The target was a response regulator receiver protein from Desulfobulbaceae: MAKNVLIVEDEKLIGLMLAENVKELGCRVIGVVTNGQAAVRAVRNERPDAILMDISLDGTVDGIETARMIKAEGDIPILFFTGYQDPDLLSRADAVKPVGIVDKLDTTENIREAIRALLR

The starting antibody Fv had heavy (HC) and light (LC) chains, each numbered sequentially: VH: QVQLVQSGAEVKKPGASVKVSCKASGYTFTNYKINWVRQATGQGLEWMGNMNPDSGGTGYAQKFQGRVTMTRNTSISTAYMELSSLRSEDTAVYYCARRPKWRIDGARYEMDVWGQGTTVTVSS VL: QSVLTQPPSVSAAPGQKVTISCSGSSSNIGRRLVYWYQQLPGTAPKLLIYDAYFRASGIPDRFSGSKSGTSATLGITGLQTGDEADYYCGTTDSARSNTYVFGGGTKLTVL

Structure prediction before any mutation:
Amino acid sequence: MAKNVLIVEDEKLIGLMLAENVKELGCRVIGVVTNGQAAVRAVRNERPDAILMDISLDGTVDGIETARMIKAEGDIPILFFTGYQDPDLLSRADAVKPVGIVDKLDTTENIREAIRALLR
Amino acid sequence: QVQLVQSGAEVKKPGASVKVSCKASGYTFTNYKINWVRQATGQGLEWMGNMNPDSGGTGYAQKFQGRVTMTRNTSISTAYMELSSLRSEDTAVYYCARRPKWRIDGARYEMDVWGQGTTVTVSS
Amino acid sequence: QSVLTQPPSVSAAPGQKVTISCSGSSSNIGRRLVYWYQQLPGTAPKLLIYDAYFRASGIPDRFSGSKSGTSATLGITGLQTGDEADYYCGTTDSARSNTYVFGGGTKLTVL
């Protein structure tokens, strides 16, 4: 059975790259959404097996709080992505107990390896 | 338990090449990138580049581009750094250090374990 | 000519406090995590502070780190003769394809 993956990313090219990597690993992308409110709605509509989550989402709810809200309704493996590395932000993200936090500016090969770790 | 053990000291002539090894133990070798850092006598630390042991992918500091090659043999958990066209100013201690490929519980984006260093002397 | 600028040396008596600065730019310290390393004479560097603020395992609480804007600071209180070492800041730099950069280093002398 293919795993269902939700992608939460507001940068279009990065969202496309993540979706391609998920598909190449034999998984289904159930959505690519651009904000926390849309992510919560997507999870409530069809609960994914895993989530790729941008920490720095625009809007009233950031990616860390989005992940907290989602996990409050049942644990799901989450892989965080970030391009801005603020120590307080990353400390908050660590507390969510994600599979990992990956630098958005990293190589495609390292990002793919992190997605594979998520899907285990 | 986690350690990086480097090869022994080298003495080279100008124009030669040197290859330093760095053997990892006590952890999953492919979970960490290997970084190479050098330090000339009385000088500061200078980052040379890194290598992803899983893919073999590398990133080099511009200063060393064209002269440095970083490789590995995953079956023996060993990383290598080769520096060619050696000059006297390449005389330094060369360190390997691991750094996580990404941030996970208990692991940070930092060089937490270093090898003991390998002294390379370039003299005529 | 380091991307990150540190004072070349600092000194203080045992029991006193010193601070060591590390000045960078918006492409490094301003948006990236900062690390501090201690290098005792004749040894490999050792991680002291990660993520600008947090002590590595086994590091006593008289070592502290902070960051403001494009600068980071290492603080050492209750100086001991065993603290005599070279201290380096390090971070990645987005203007240099996310490669790692070190500060020039600061020699701490405990007099």

All structures and changes in binding were predicted computationally, and none was confirmed by measurement.

The first variant, LC L33Q/D51S, replaced a CDR-L1 leucine that rested against target Q85, P87 and L90 and a CDR-L2 aspartate that grazed target P87. Predicted binding suffered, and the starting sequence remained the working design. No reliable complex emerged; lost nonpolar contact was one possible cause.

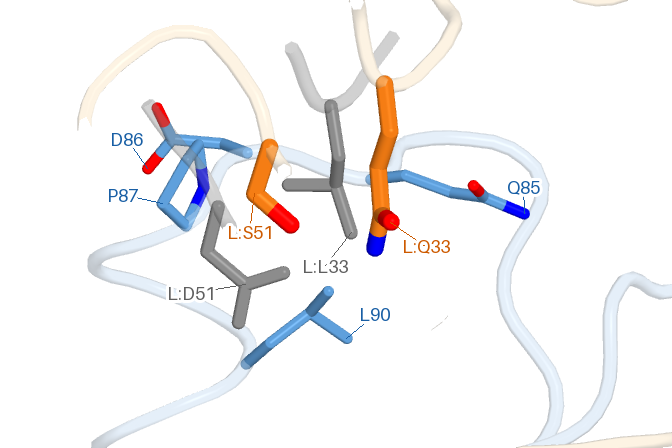
LC L33Q/D51S, with old side chains in gray, new ones in orange and target Q85, D86, P87 and L90 in blue. The close-ups each come from a single predicted structure, whose polar contacts are dashed; the description keeps to bonds found in a majority of the models.

HC I104F enlarged a CDR-H3 residue that only brushed target loop residues V99 and G100. Computed affinity improved, and the mutation was kept. The phenylalanine made the same marginal contacts, which left the gain unexplained.

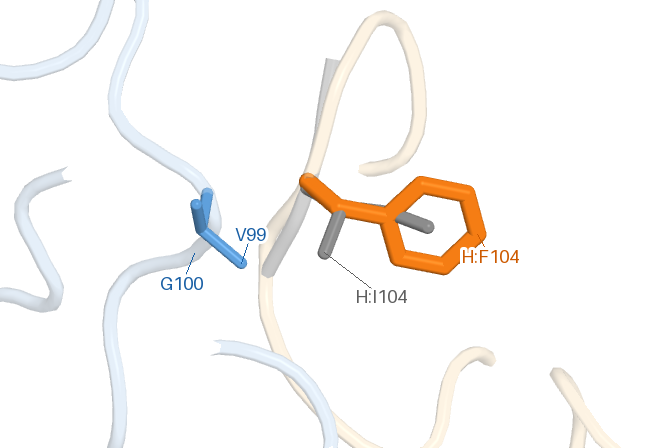
HC I104F beside target V99 and G100.

HC W102I/LC S94I replaced a CDR-H3 tryptophan lying against target strand residue V102 and helix residues N110, E113, A114 and A117, along with a CDR-L3 serine that had no persistent contact. The variant was modelled as a severely compromised binder and was dropped. Its placement was uncertain, but isoleucine probably could not span strand and helix as the broad indole had.

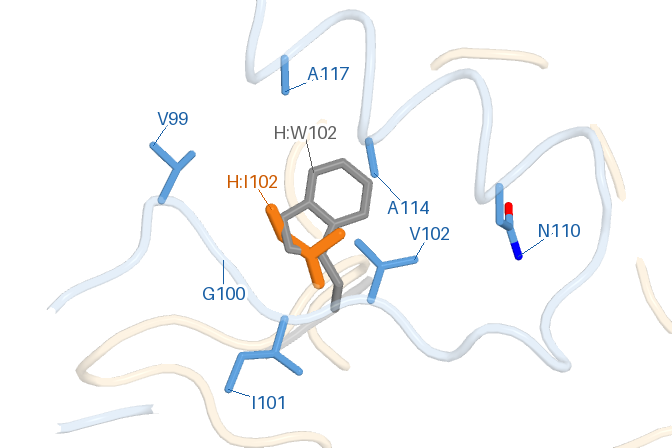
HC W102I near target V102, N110, A114 and A117.

HC W102L/Y109F changed the same tryptophan and removed the hydroxyl from a CDR-H3 tyrosine that skimmed target Q85 and I101 to D103. Binding was expected to fall far below that of the working design. No dependable pose was found. Loss of the indole was again suspected, although neither mutation was isolated here.

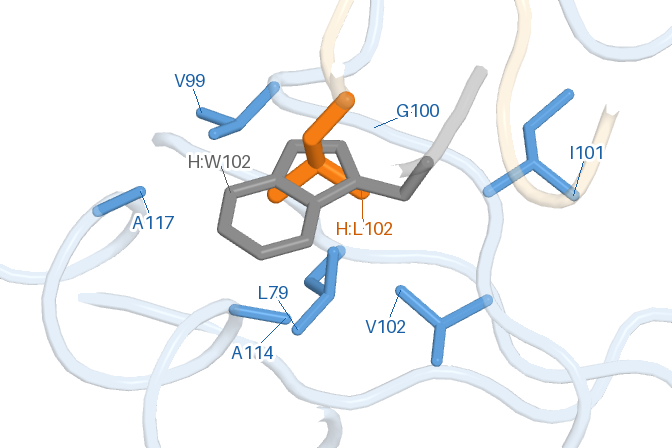
HC W102L near target I101, V102, A114 and A117.

HC R103Q/Y109F paired that tyrosine mutation with replacement of a CDR-H3 arginine, which lay against target L90, D94 and I101, formed a salt bridge with D94 and shared a backbone hydrogen bond with I101. Predicted binding suffered greatly. The binding mode was unresolved, but a shorter, neutral glutamine could not have preserved the salt bridge.

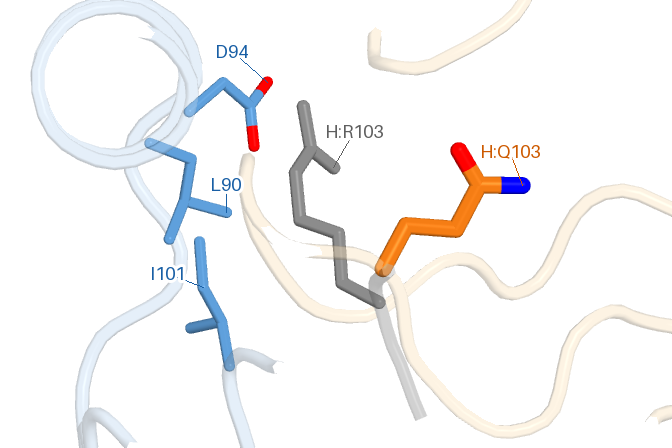
HC R103Q laid onto the earlier design's pose, with target L90, D94 and I101.

HC G57R/LC R32K altered a CDR-H2 glycine just reaching target E109 and a CDR-L1 arginine that contacted target Q85 and paired with D103. Modelled affinity was reduced, and neither mutation was kept. HC R57 gained a salt bridge to target E109, while LC K32 retained the bridge to D103 but lost the packing on Q85. The added ion pair may not have repaid the loss of that packing or of glycine's flexibility.

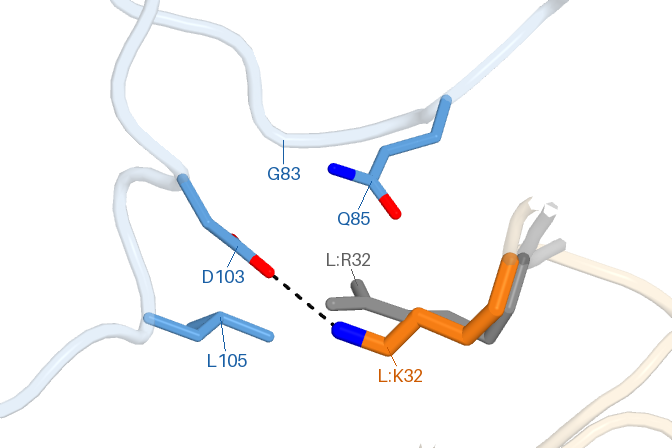
LC R32K with target G83, Q85, D103 and L105.

HC W102F/R103I changed both CDR-H3 neighbours, which together reached from target D94 across the strand to A117. In the prediction, it behaved as a much poorer binder than the working design. No trustworthy complex was obtained. The smaller ring, the missing positive charge or both could have been responsible.

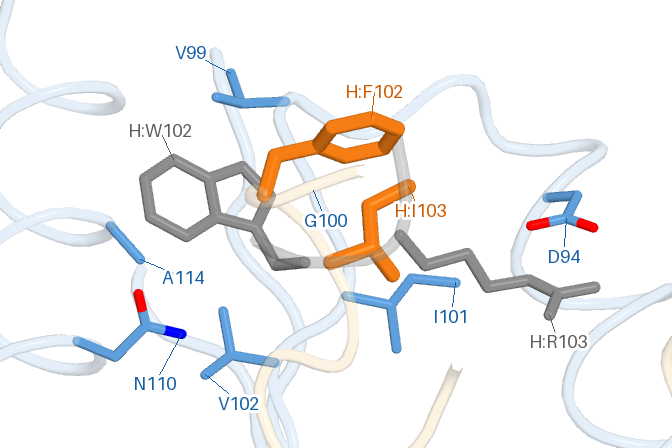
HC W102F/R103I laid onto the earlier design's pose, with target D94, I101, V102, N110 and A114.

HC D54N/W102L neutralised a CDR-H2 aspartate pressed against the like-charged target E113 and again removed the tryptophan from the target's strand and helix. Binding was expected to decrease sharply. The variant had no well-defined pose, and any relief of repulsion was apparently too small to offset the lost ring.

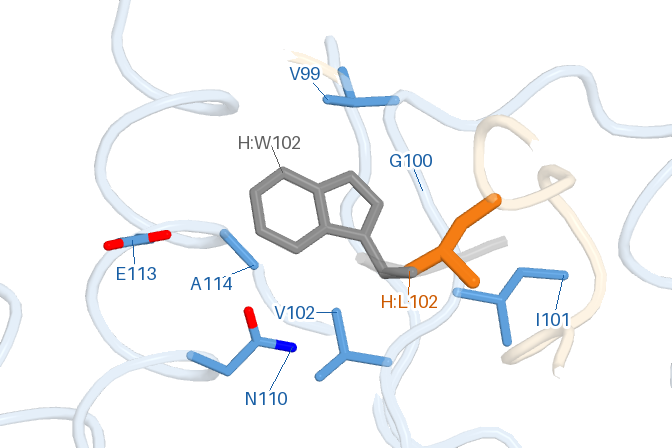
HC W102L laid onto the earlier design's pose, with target V102, N110, E113 and A114.

HC R103G removed the side chain that met target L90, D94 and I101. Computed binding suffered heavily, and the arginine was retained. Although no credible complex resulted, this single mutation showed that the position mattered by itself. Glycine presumably gave up both charge pairing and packing, and may have loosened the loop.

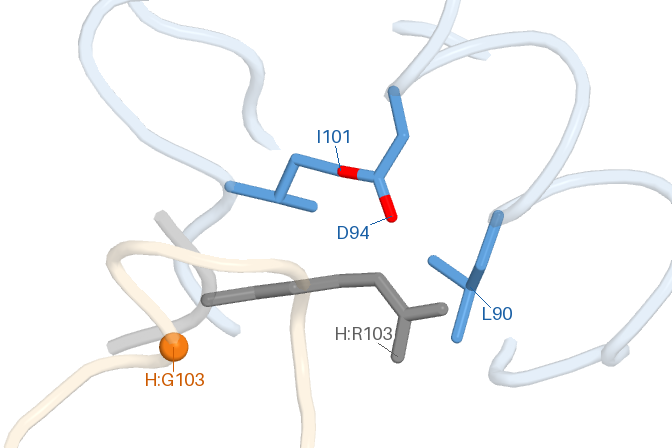
HC R103G with target L90, D94 and I101.

LC A52D/Y53K changed two CDR-L2 residues, an alanine without lasting contact and a tyrosine resting on target P87. Predicted affinity improved, and both mutations entered the working design. LC D52, K53 and F54 all met target P87, and the lysine formed a salt bridge with D88 in the same helix. These gains seemingly outweighed the contacts lost by LC R31 with target Y84 and Q85 and by LC L33 with target L90, though neither mutation could be credited alone.

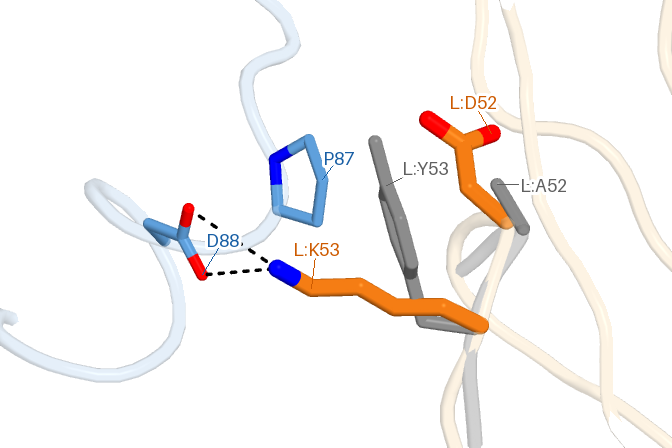
LC A52D/Y53K beside target P87 and D88.

LC L33N/N98F replaced the leucine now touching target Q85 and P87 and a CDR-L3 asparagine that grazed target L105. The variant was modelled as a weaker binder and was set aside. LC N33 contacted target Q85 and hydrogen-bonded to it through its own backbone, and LC F98 lay against target L105, but LC K53 no longer packed against target P87. That loss may have contributed, as may the removal of a polar group from CDR-L3.

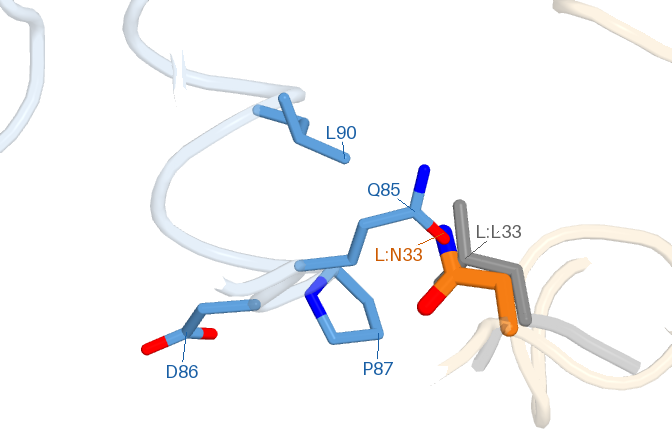
LC L33N with target Q85, D86, P87 and L90.

HC D54E/LC L33S lengthened the acidic residue beside target E113 and shortened the leucine on target Q85 and P87. Binding was expected to increase, and this variant became the working design. HC E54 still faced a like charge, while LC S33 met target Q85 and formed a backbone hydrogen bond to it. Elsewhere, HC K33 regained a salt bridge with target D106, and LC R31 recovered its contacts with target Y84 and Q85. Because asparagine had made the same local contacts as serine, the benefit may have come from these wider adjustments, driven by either mutation.

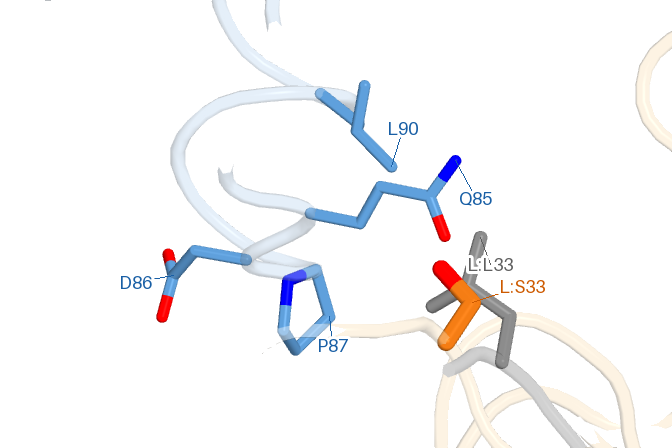
LC L33S with target Q85, D86, P87 and L90.

HC W102L, now made alone, replaced the tryptophan covering target V102, N110, E113, A114 and A117. Predicted binding suffered severely. The antibody could not be placed reliably, which supported the inference that this surface needed a large, flat ring and that hydrophobicity alone was insufficient.

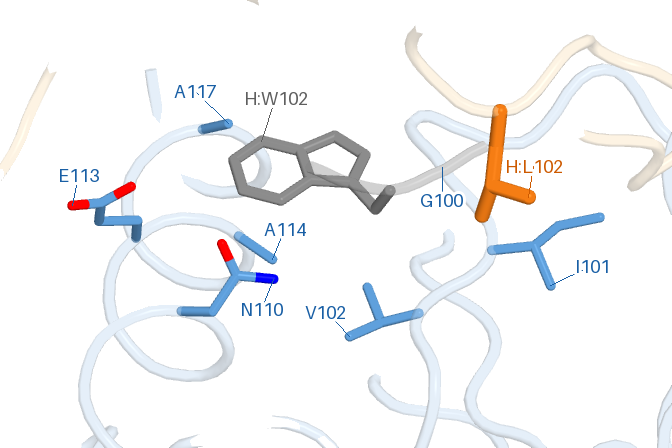
HC W102L laid onto the earlier design's pose, with target V102, N110, E113, A114 and A117.

HC S55Y/R108A altered a CDR-H2 serine hydrogen-bonded to target E109 and a CDR-H3 arginine that made a second salt bridge with target D94. Computed affinity was greatly reduced relative to the working design. With no convincing pose, crowding by the tyrosine could not be distinguished from loss of the ion pair.

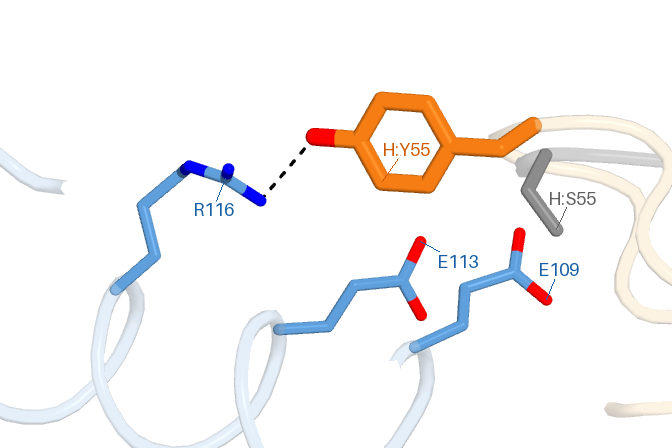
HC S55Y near target E109, E113 and R116.

HC N52K replaced a CDR-H2 asparagine hydrogen-bonded to target E113. The variant was predicted to be a far weaker binder and was not kept. Its orientation was undetermined. Although a positive charge suited the acidic helix in principle, lysine was perhaps too long for the space.

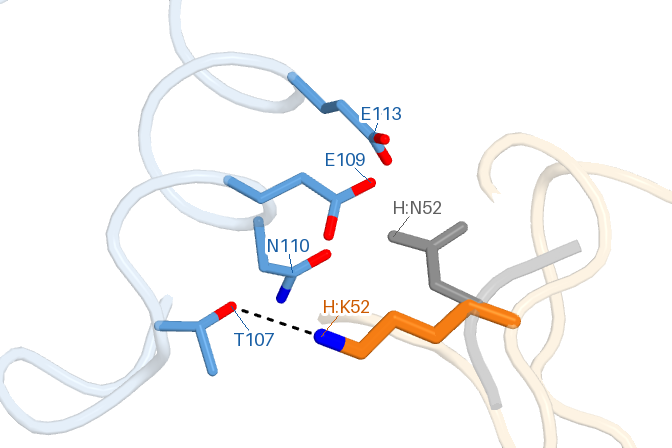
HC N52K near target T107, E109, N110 and E113.

The best design overall carried HC D54E/I104F and LC L33S/A52D/Y53K, and was predicted, with a well-defined interface, to bind far better than the start: VH: QVQLVQSGAEVKKPGASVKVSCKASGYTFTNYKINWVRQATGQGLEWMGNMNPESGGTGYAQKFQGRVTMTRNTSISTAYMELSSLRSEDTAVYYCARRPKWRFDGARYEMDVWGQGTTVTVSS VL: QSVLTQPPSVSAAPGQKVTISCSGSSSNIGRRSVYWYQQLPGTAPKLLIYDDKFRASGIPDRFSGSKSGTSATLGITGLQTGDEADYYCGTTDSARSNTYVFGGGTKLTVL

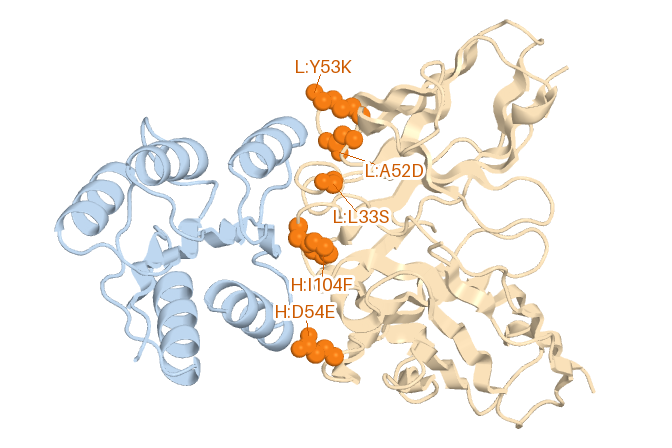
The final complex, with the target in pale blue, the binder in pale orange and side chains that differ from the start as orange spheres.

Taken together, the predictions favoured an interface centred on CDR-H3, with tryptophan at HC 102 spanning target V102 and the neighbouring helix, and arginine at HC 103 pairing with target D94. They also favoured a compact asparagine at HC 52, hydrogen-bonded to target E113. Single mutations supported all three preferences, as well as phenylalanine over isoleucine at HC 104.

Paired mutations gave less certain support to serine at HC 55 and LC 33, glutamate at HC 54, aspartate at LC 52, and basic residues facing target carboxylates: HC R108 at D94, LC R32 at D103 and LC K53 at D88. The predictions disfavoured shrinking HC W102 or R103, and added positive charge in CDR-H2 brought no gain in either variant that carried it. On this acidic surface, complementary charge appeared useful only where the side chain also fitted.